The target is an anti-sigma factor antagonist from Nonomuraea.

Target sequence: MIVRPDGEGTVLLAGELDTLGARVLREHLESWFLRPSGRRLVLDASAVTFMDVAGLRVLVWAHERLGESGGELVLRRPAHPVLRLLDVCGPHGLVIDLD

Starting antibody Fv, with each chain numbered sequentially: VH: EVQLQQSGAELVKPGASVKLSCTASGFTFNGQYSHWVKQRPEQGLEWIGRIDFDNGKTKYDPKFQGKATITADTSSNTAYLQLSSLTSEDTAVYYCARSLLMNYWGQGTTLTVSS VL: DIVLTQSQKFMSTSVGDRVSVTCKASQNDVKYLAWYQQKPGQSPKALIYSVSKRHSGVPDRFTGSGSGTDFTLTISNVQSEDLAEYFCQQLSRSRVTFGGGTKLEIK

The predicted pose of the binder on its target:
Amino acid sequence: MIVRPDGEGTVLLAGELDTLGARVLREHLESWFLRPSGRRLVLDASAVTFMDVAGLRVLVWAHERLGESGGELVLRRPAHPVLRLLDVCGPHGLVIDLD
Amino acid sequence: EVQLQQSGAELVKPGASVKLSCTASGFTFNGQYSHWVKQRPEQGLEWIGRIDFDNGKTKYDPKFQGKATITADTSSNTAYLQLSSLTSEDTAVYYCARSLLMNYWGQGTTLTVSS
Amino acid sequence: DIVLTQSQKFMSTSVGDRVSVTCKASQNDVKYLAWYQQKPGQSPKALIYSVSKRHSGVPDRFTGSGSGTDFTLTISNVQSEDLAEYFCQQLSRSRVTFGGGTKLEIK
């Protein structure tokens, strides 16, 4: 799992969002939440090659964390493994940008 | 196993309103979107709109704005489609569909608008 | 607004043949294109999502392809149970649209 900042409030995700990838993403986002930055976070998921429920839980956690402070998490351009999991498990209130 | 059960066929007069229902079973937490689709012979499939069960937010195709109202009862896992000011153009089969990718479909409800 | 055009309303083929159903989008870079099958008297059934990905349980003879504005559902080794109408569909954040459909007849 690669987690790369890509401009203000955008993070590029690449690789596998499994148990290990979810931990990597969570650690990155915990660091991100410590900064006095904007309340909008965009996660670009176009390069995610695999995702399971551990990955989904981290996305939902981040969504709820931002919601507590009046912010918004946007999951942008999800690749097909992400789409498939969201289809099976439901989006859980995540804002999904397919455009 | 996911199943969507739609309410029975309706025969209604022009100018009336009707409320169709779609009850889902077999979901754990998937299928939080519920969609409605209209099908007339030779007209294909027309998406009416959707509701997000998690927050109650709706989206509609502009053609159905003001015609259709989508609501949900999360406790019964039921979505509703209300159609107002019915005309012969509303005579169709109406499908509900669930999930982000619209992977689960009900059996359809035939609505006939006849004077 | 994305318009999906299926220019062939009717197609006829034989068991064992290969047939291609086409769908043209009015806008470029449509990435969330899907295909649905509707057999006579039945509800639509999802076949393909994200241009080329088969849903679980869909036979390998159904293949989605395309890019830009031009998309194709190919059915290899056509079977008698493939008698159906086929619709393309696109997903966006604000809207879902369907193509006009293509009725496949098996001789």

Every structure and binding outcome here is computed rather than measured.

Round 1 combines heavy-chain Phe29Ile, Asn30Asp and Gly31Met, and is predicted to be strongly affinity-reducing. Originally, Phe29 rests against target Cys89 and His92, while its two neighbors graze Cys89 and Gly90. The variant cannot be placed reliably on the target, so the cause is unclear. The starting antibody remains the working design.

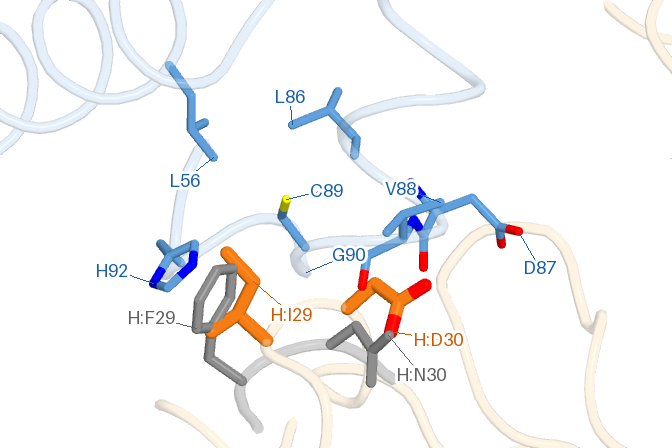
Heavy-chain Phe29Ile and Asn30Asp overlaid on the earlier pose near target Cys89 and His92, with old side chains gray, new ones orange and target residues blue. In every panel, a dashed line is a polar contact in that particular model; a bond that most other predictions lack is treated as absent in the text.

Round 2 tries heavy-chain Asn30Ile and Met102Arg with light-chain Ser92Trp, which our model suggests greatly hinders recognition. The original residues only brush the target, at Cys89, Asp87 and Leu98/Asp99 respectively. No dependable complex emerges to show what their replacements do.

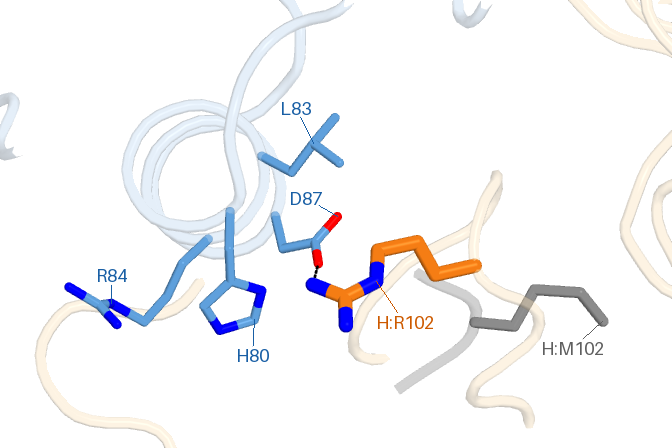
Heavy-chain Met102Arg beside target His80, Leu83, Arg84 and Asp87.

Round 3 pairs heavy-chain Phe29Met with light-chain Ser92Thr: a predicted gain in affinity. Met29 gives up the ring's contacts with target Cys89 and His92, while Thr92 still skims Leu98 and Asp99. Heavy-chain Gly31 gains a backbone-to-backbone hydrogen bond with target His92, so removing the ring may let the loop settle differently. Both mutations enter the working design.

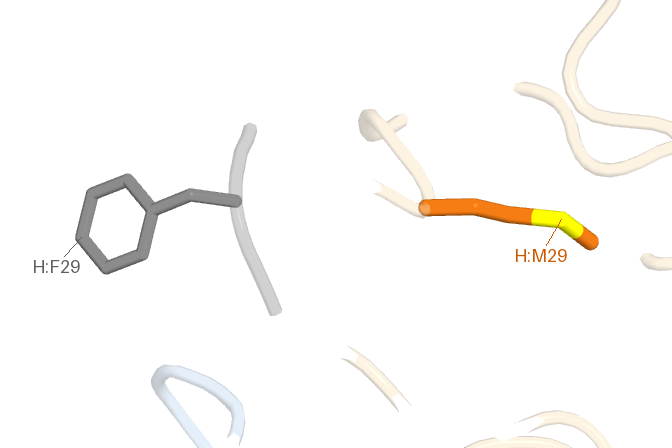
Heavy-chain Phe29Met, with the earlier antibody overlaid on the variant's pose.

In round 4, heavy-chain Asp52Thr and Asn103Lys with light-chain Thr92Phe are computed to be affinity-reducing. Phe92 now leans on target Asp99, while Thr52 and Lys103 stay at the fringe. Heavy-chain Asp54 loses contact with target His92, and light-chain Arg93 with target Asp97, which may outweigh the new packing.

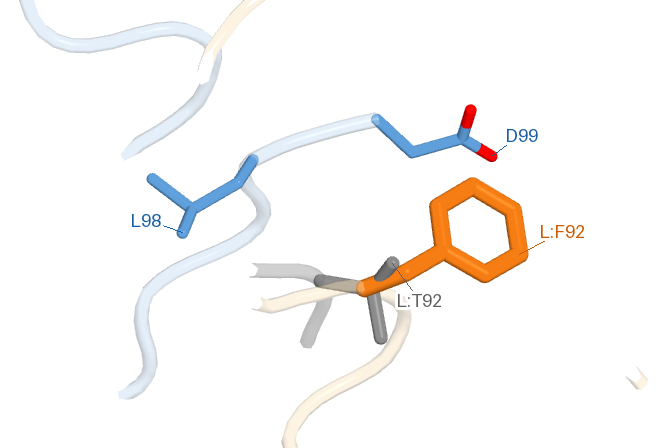
Light-chain Thr92Phe beside target Leu98 and Asp99.

Round 5 makes one mutation, light-chain Lys53Tyr, and our model suggests it enhances recognition. Both side chains lie against target His80, but an uncharged, more hydrophobic one probably suits the histidine ring better. Heavy-chain Leu100 also reaches target Ile96. Tyr53 is carried forward.

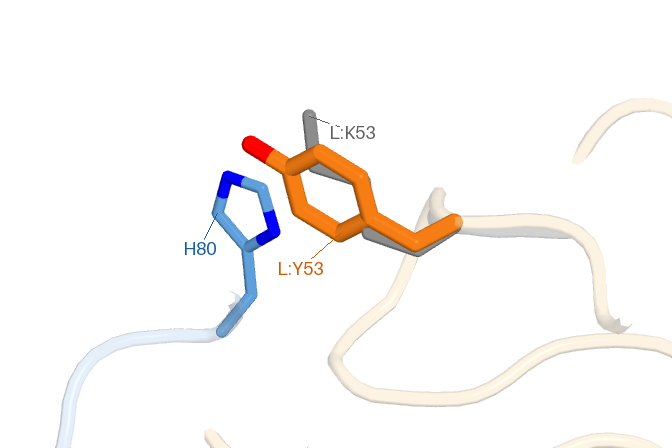
Light-chain Lys53Tyr beside target His80.

Round 6 brings heavy-chain Gly31Ala and Tyr33Leu with light-chain Tyr32Asp: a large predicted loss in affinity, with no trustworthy pose. In the working design, Gly31 bonds to target His92, Tyr33 covers Pro91, and Tyr32 nestles against Arg77, Leu83 and Leu98 while bonding to the Pro78 backbone. A short, charged aspartate seems a poor substitute there, though any of the mutations could contribute.

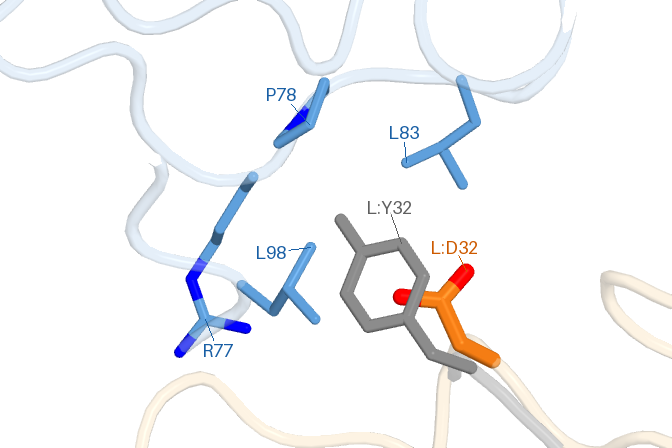
Light-chain Tyr32Asp among target Arg77, Pro78, Leu83 and Leu98.

Round 7's heavy-chain Gln32Arg is modelled as a strongly affinity-reducing change. The glutamine hydrogen-bonds to the backbone of target Asp87 and Val88 and sits against Gly90, whereas arginine only rests on Pro91. Heavy-chain Gly31 and Asp54 also lose their hold on target His92. The compact amide apparently fits this stretch of backbone in a way the longer, charged side chain cannot.

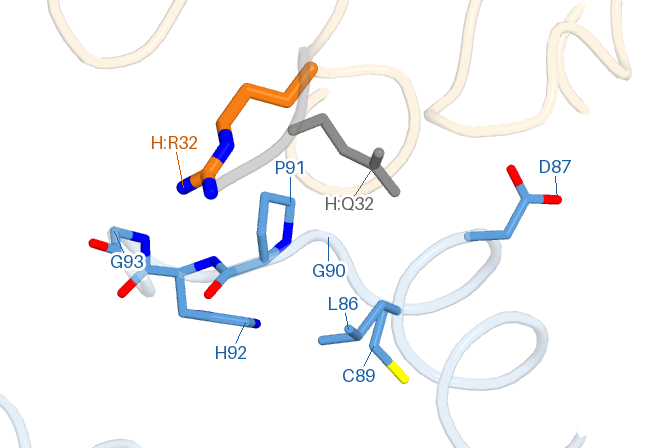
Heavy-chain Gln32Arg near target Asp87, Gly90, Pro91 and His92.

Round 8 tests heavy-chain Gln32Leu with light-chain Tyr53Pro, which our model suggests severely hinders recognition. Leucine's side chain cannot form hydrogen bonds and finds no lasting contact, and the same links to target His92 disappear. Pro53 still meets target His80. Losing the glutamine is a plausible cause, although proline could also strain its own loop.

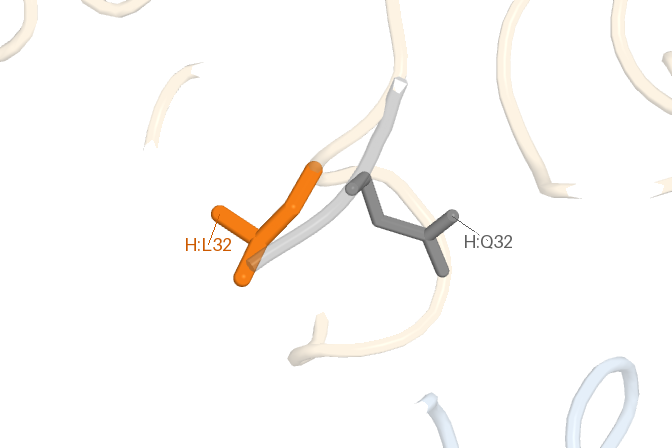
Heavy-chain Gln32Leu, with the earlier antibody overlaid on the variant's pose.

Round 9 is light-chain Tyr53Ile: essentially no change in predicted affinity. Isoleucine keeps the contact with target His80, and light-chain Tyr49 picks up target Leu83. An aromatic ring therefore seems optional at position 53. The working design keeps tyrosine.

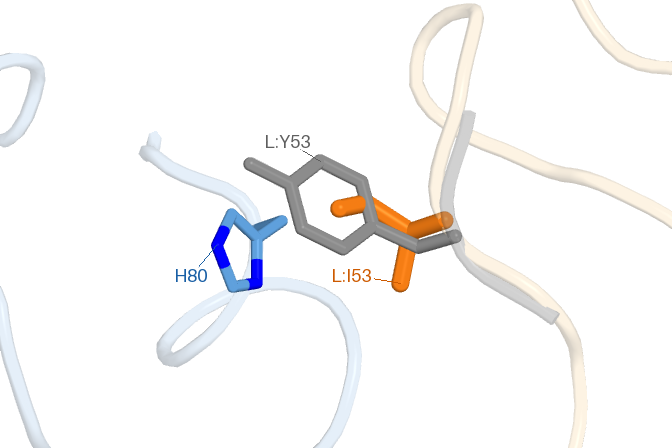
Light-chain Tyr53Ile beside target His80.

In round 10, heavy-chain Asp54Ser and Leu101Phe are predicted to be affinity-reducing. Ser54 bonds to the backbone of target Gly93, and Phe101 adds target Leu83 while holding Asp87. However, heavy-chain Leu100 trades its packing against target Leu86 and Ile96 for Asp87, and light-chain Tyr32 loses target Arg77. The larger ring may be displacing its neighbors.

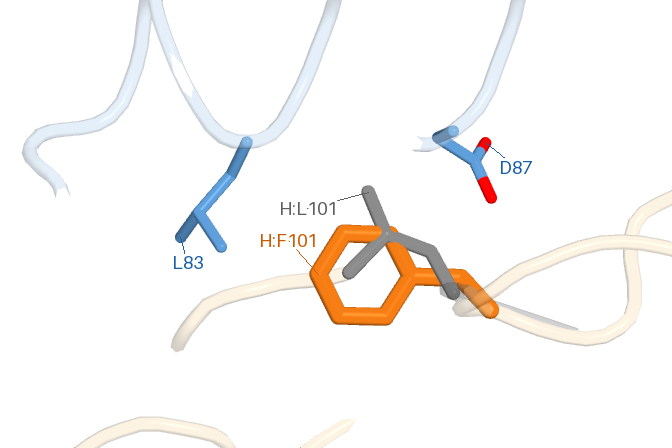
Heavy-chain Leu101Phe beside target Leu83 and Asp87.

Round 11 combines heavy-chain Asp52Thr and Leu100Trp with light-chain Tyr53Trp, and our model suggests much poorer recognition. Beforehand, Asp52 grazes target Gly93, Leu100 fits against Leu86 and Ile96, and Tyr53 meets His80. The tryptophans may be too bulky, but without a reliable pose that remains a guess.

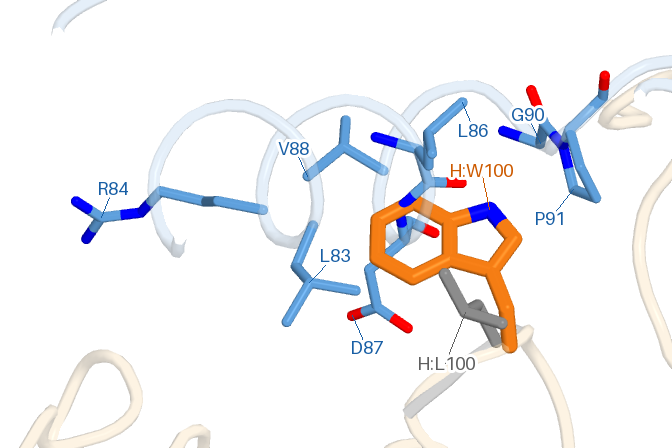
Heavy-chain Leu100Trp overlaid on the earlier pose near target Leu83, Leu86 and Asp87.

Round 12 introduces heavy-chain Ser99Tyr with light-chain Tyr49Trp and Thr92Tyr: a steep loss in computed affinity. Ser99 ordinarily hydrogen-bonds to target Asp87, the framework residue Tyr49 touches His80, and Thr92 skims Leu98 and Asp99. Every replacement is larger, so crowding is possible, though no credible complex is available to confirm it.

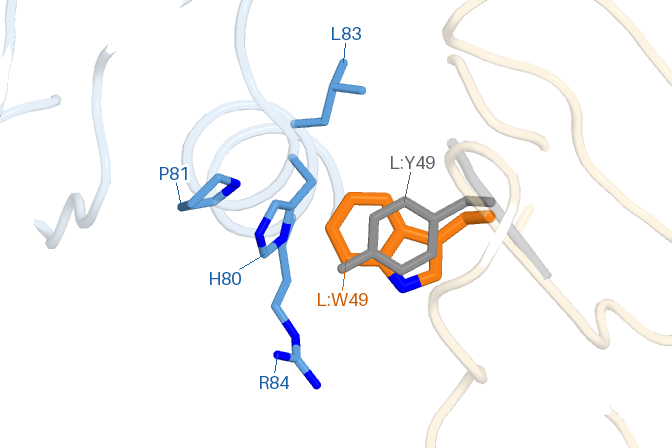
Light-chain Tyr49Trp overlaid on the earlier pose near target His80, Pro81, Leu83 and Arg84.

In round 13, heavy-chain Gly31Ser and Tyr33Asp with light-chain Thr92Leu are predicted to be roughly affinity-neutral. The heavy chain loses its hydrogen bonds to target His92 and Val88 and its packing against Pro91. Meanwhile, Leu92 settles against target Leu98 and Asp99, light-chain Ser94 bonds to Asp99, and heavy-chain Asp54 bonds to the Gly93 backbone. Gains and losses seem to cancel, and nothing is adopted.

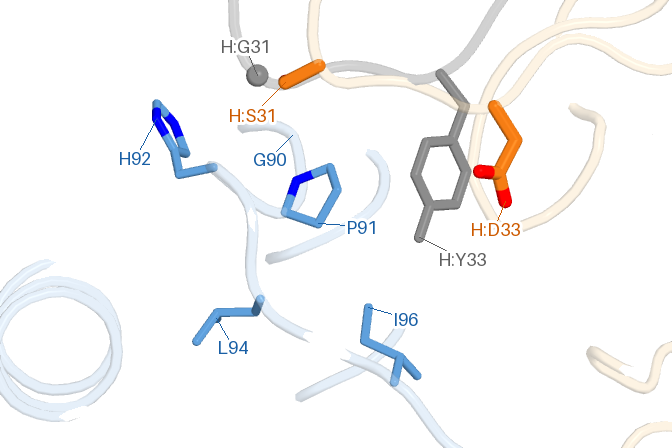
Heavy-chain Gly31Ser and Tyr33Asp near target Gly90, Pro91 and His92.

Round 14 tries heavy-chain Gly31Phe and Asn103Arg with light-chain Tyr53Ile, which our model suggests hardly affects recognition. Phe31 replaces the backbone bond to target His92 with packing, Arg103 forms a salt bridge with target Asp87, and Ile53 stays on His80. Lost contacts with target Gly93 and Asp97 may offset the new charge pair. The working design stands.

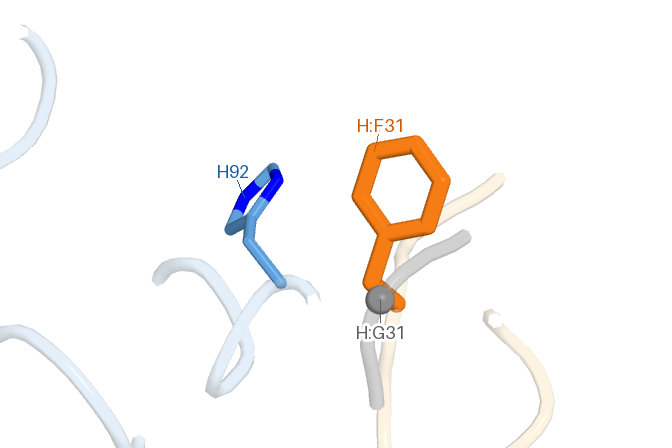
Heavy-chain Gly31Phe beside target His92.

Round 15 joins heavy-chain Asn103Tyr to light-chain Tyr32Phe and Ser50Thr: a predicted loss in affinity. Tyr103 only brushes target Asp87, and Thr50 makes firmer contact with target His80. Phe32 preserves the ring's packing but loses the hydrogen bond to the backbone of target Pro78. The missing hydroxyl is a likely cause, though it is not tested alone.

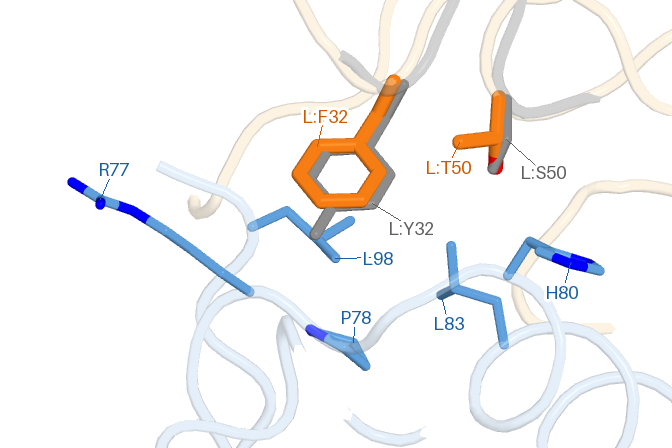
Light-chain Tyr32Phe and Ser50Thr among target Arg77, Pro78, His80, Leu83 and Leu98.

In round 16, heavy-chain Gly31Asn and Leu101Tyr with light-chain Tyr32Glu are computed to be sharply affinity-reducing. The original residues hydrogen-bond to target His92, Asp87 and Pro78 respectively, and the variant's placement is too uncertain to interpret. As in round 6, an acid may sit poorly where light-chain Tyr32 meets the target's leucines.

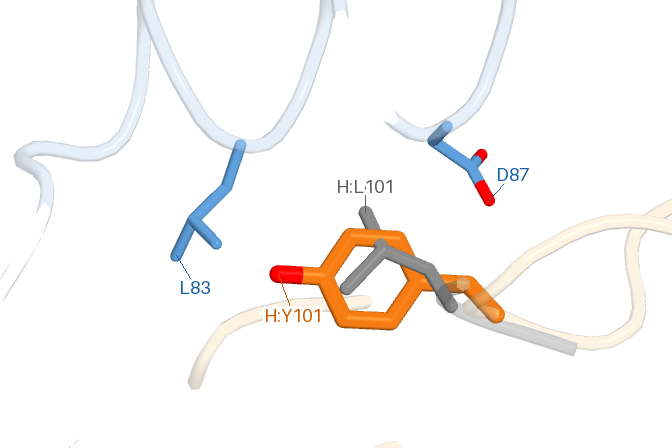
Heavy-chain Leu101Tyr beside target Leu83 and Asp87.

Round 17 combines heavy-chain Lys57Asn, Ser99Gly and Asn103Ser, which our model suggests enhances recognition. Gly99 gives up a hydrogen bond to target Asp87 and Ser103 forms one, while position 57 has no lasting contact before or after. Heavy-chain Leu100 and light-chain Tyr49 both gain target Leu83. The smaller residues may allow a closer fit, even though light-chain Lys31 now approaches the similarly charged target Arg77. All three mutations are kept.

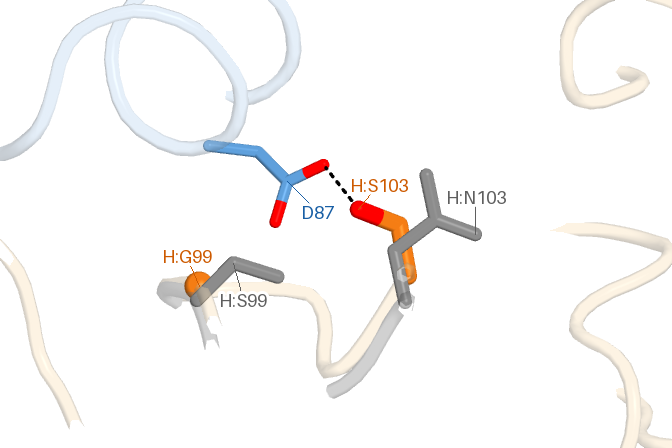
Heavy-chain Ser99Gly and Asn103Ser beside target Asp87.

This working design is the best overall and is predicted to bind far better than the start, with a confidently modelled interface. It carries heavy-chain Phe29Met, Lys57Asn, Ser99Gly and Asn103Ser, plus light-chain Lys53Tyr and Ser92Thr.

Final sequence: VH: EVQLQQSGAELVKPGASVKLSCTASGFTMNGQYSHWVKQRPEQGLEWIGRIDFDNGNTKYDPKFQGKATITADTSSNTAYLQLSSLTSEDTAVYYCARGLLMSYWGQGTTLTVSS VL: DIVLTQSQKFMSTSVGDRVSVTCKASQNDVKYLAWYQQKPGQSPKALIYSVSYRHSGVPDRFTGSGSGTDFTLTISNVQSEDLAEYFCQQLTRSRVTFGGGTKLEIK

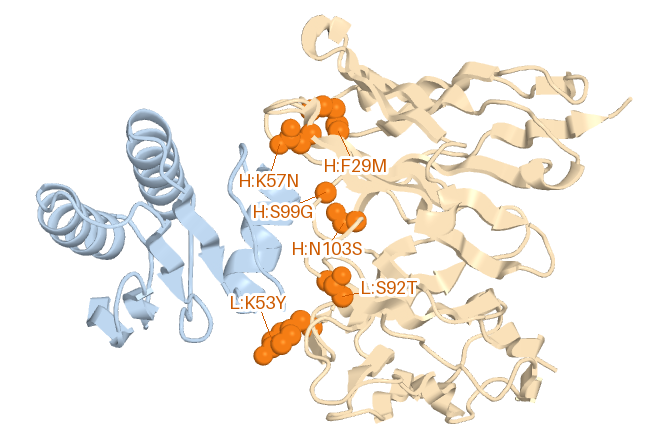
The whole final complex, with the target pale blue, the antibody pale orange and side chains that differ from the start as orange spheres.

The predictions favor a binder that surrounds target Asp87 with hydrogen bonds and covers the nearby hydrophobic surface. On the heavy chain, that means glutamine at 32 to reach the target's backbone, and leucines at 100 and 101, whose backbones bond to Asp87 while together they cover target Leu83, Leu86 and Ile96. Small residues at 99 and 103 do well in combination. Heavy-chain Gly31, Tyr33 and Asp54 line the target's Pro91 to Gly93 loop, where some lost contacts appear replaceable by gains elsewhere.

On the light chain, the predictions favor tyrosine at 32, apparently for both its ring and its hydroxyl, and tyrosine or isoleucine over lysine at 53, facing target His80. Light-chain Tyr49 adds packing against target His80 and Leu83, while Arg93 supplies a positive partner for target Asp97 and Asp99.

The clearest thing to avoid is replacing heavy-chain Gln32. Combinations that put an acid at light-chain 32 or an aromatic ring at heavy-chain 99 to 101 also lower predicted affinity. A new contact from a larger side chain is best weighed against what its neighbors lose.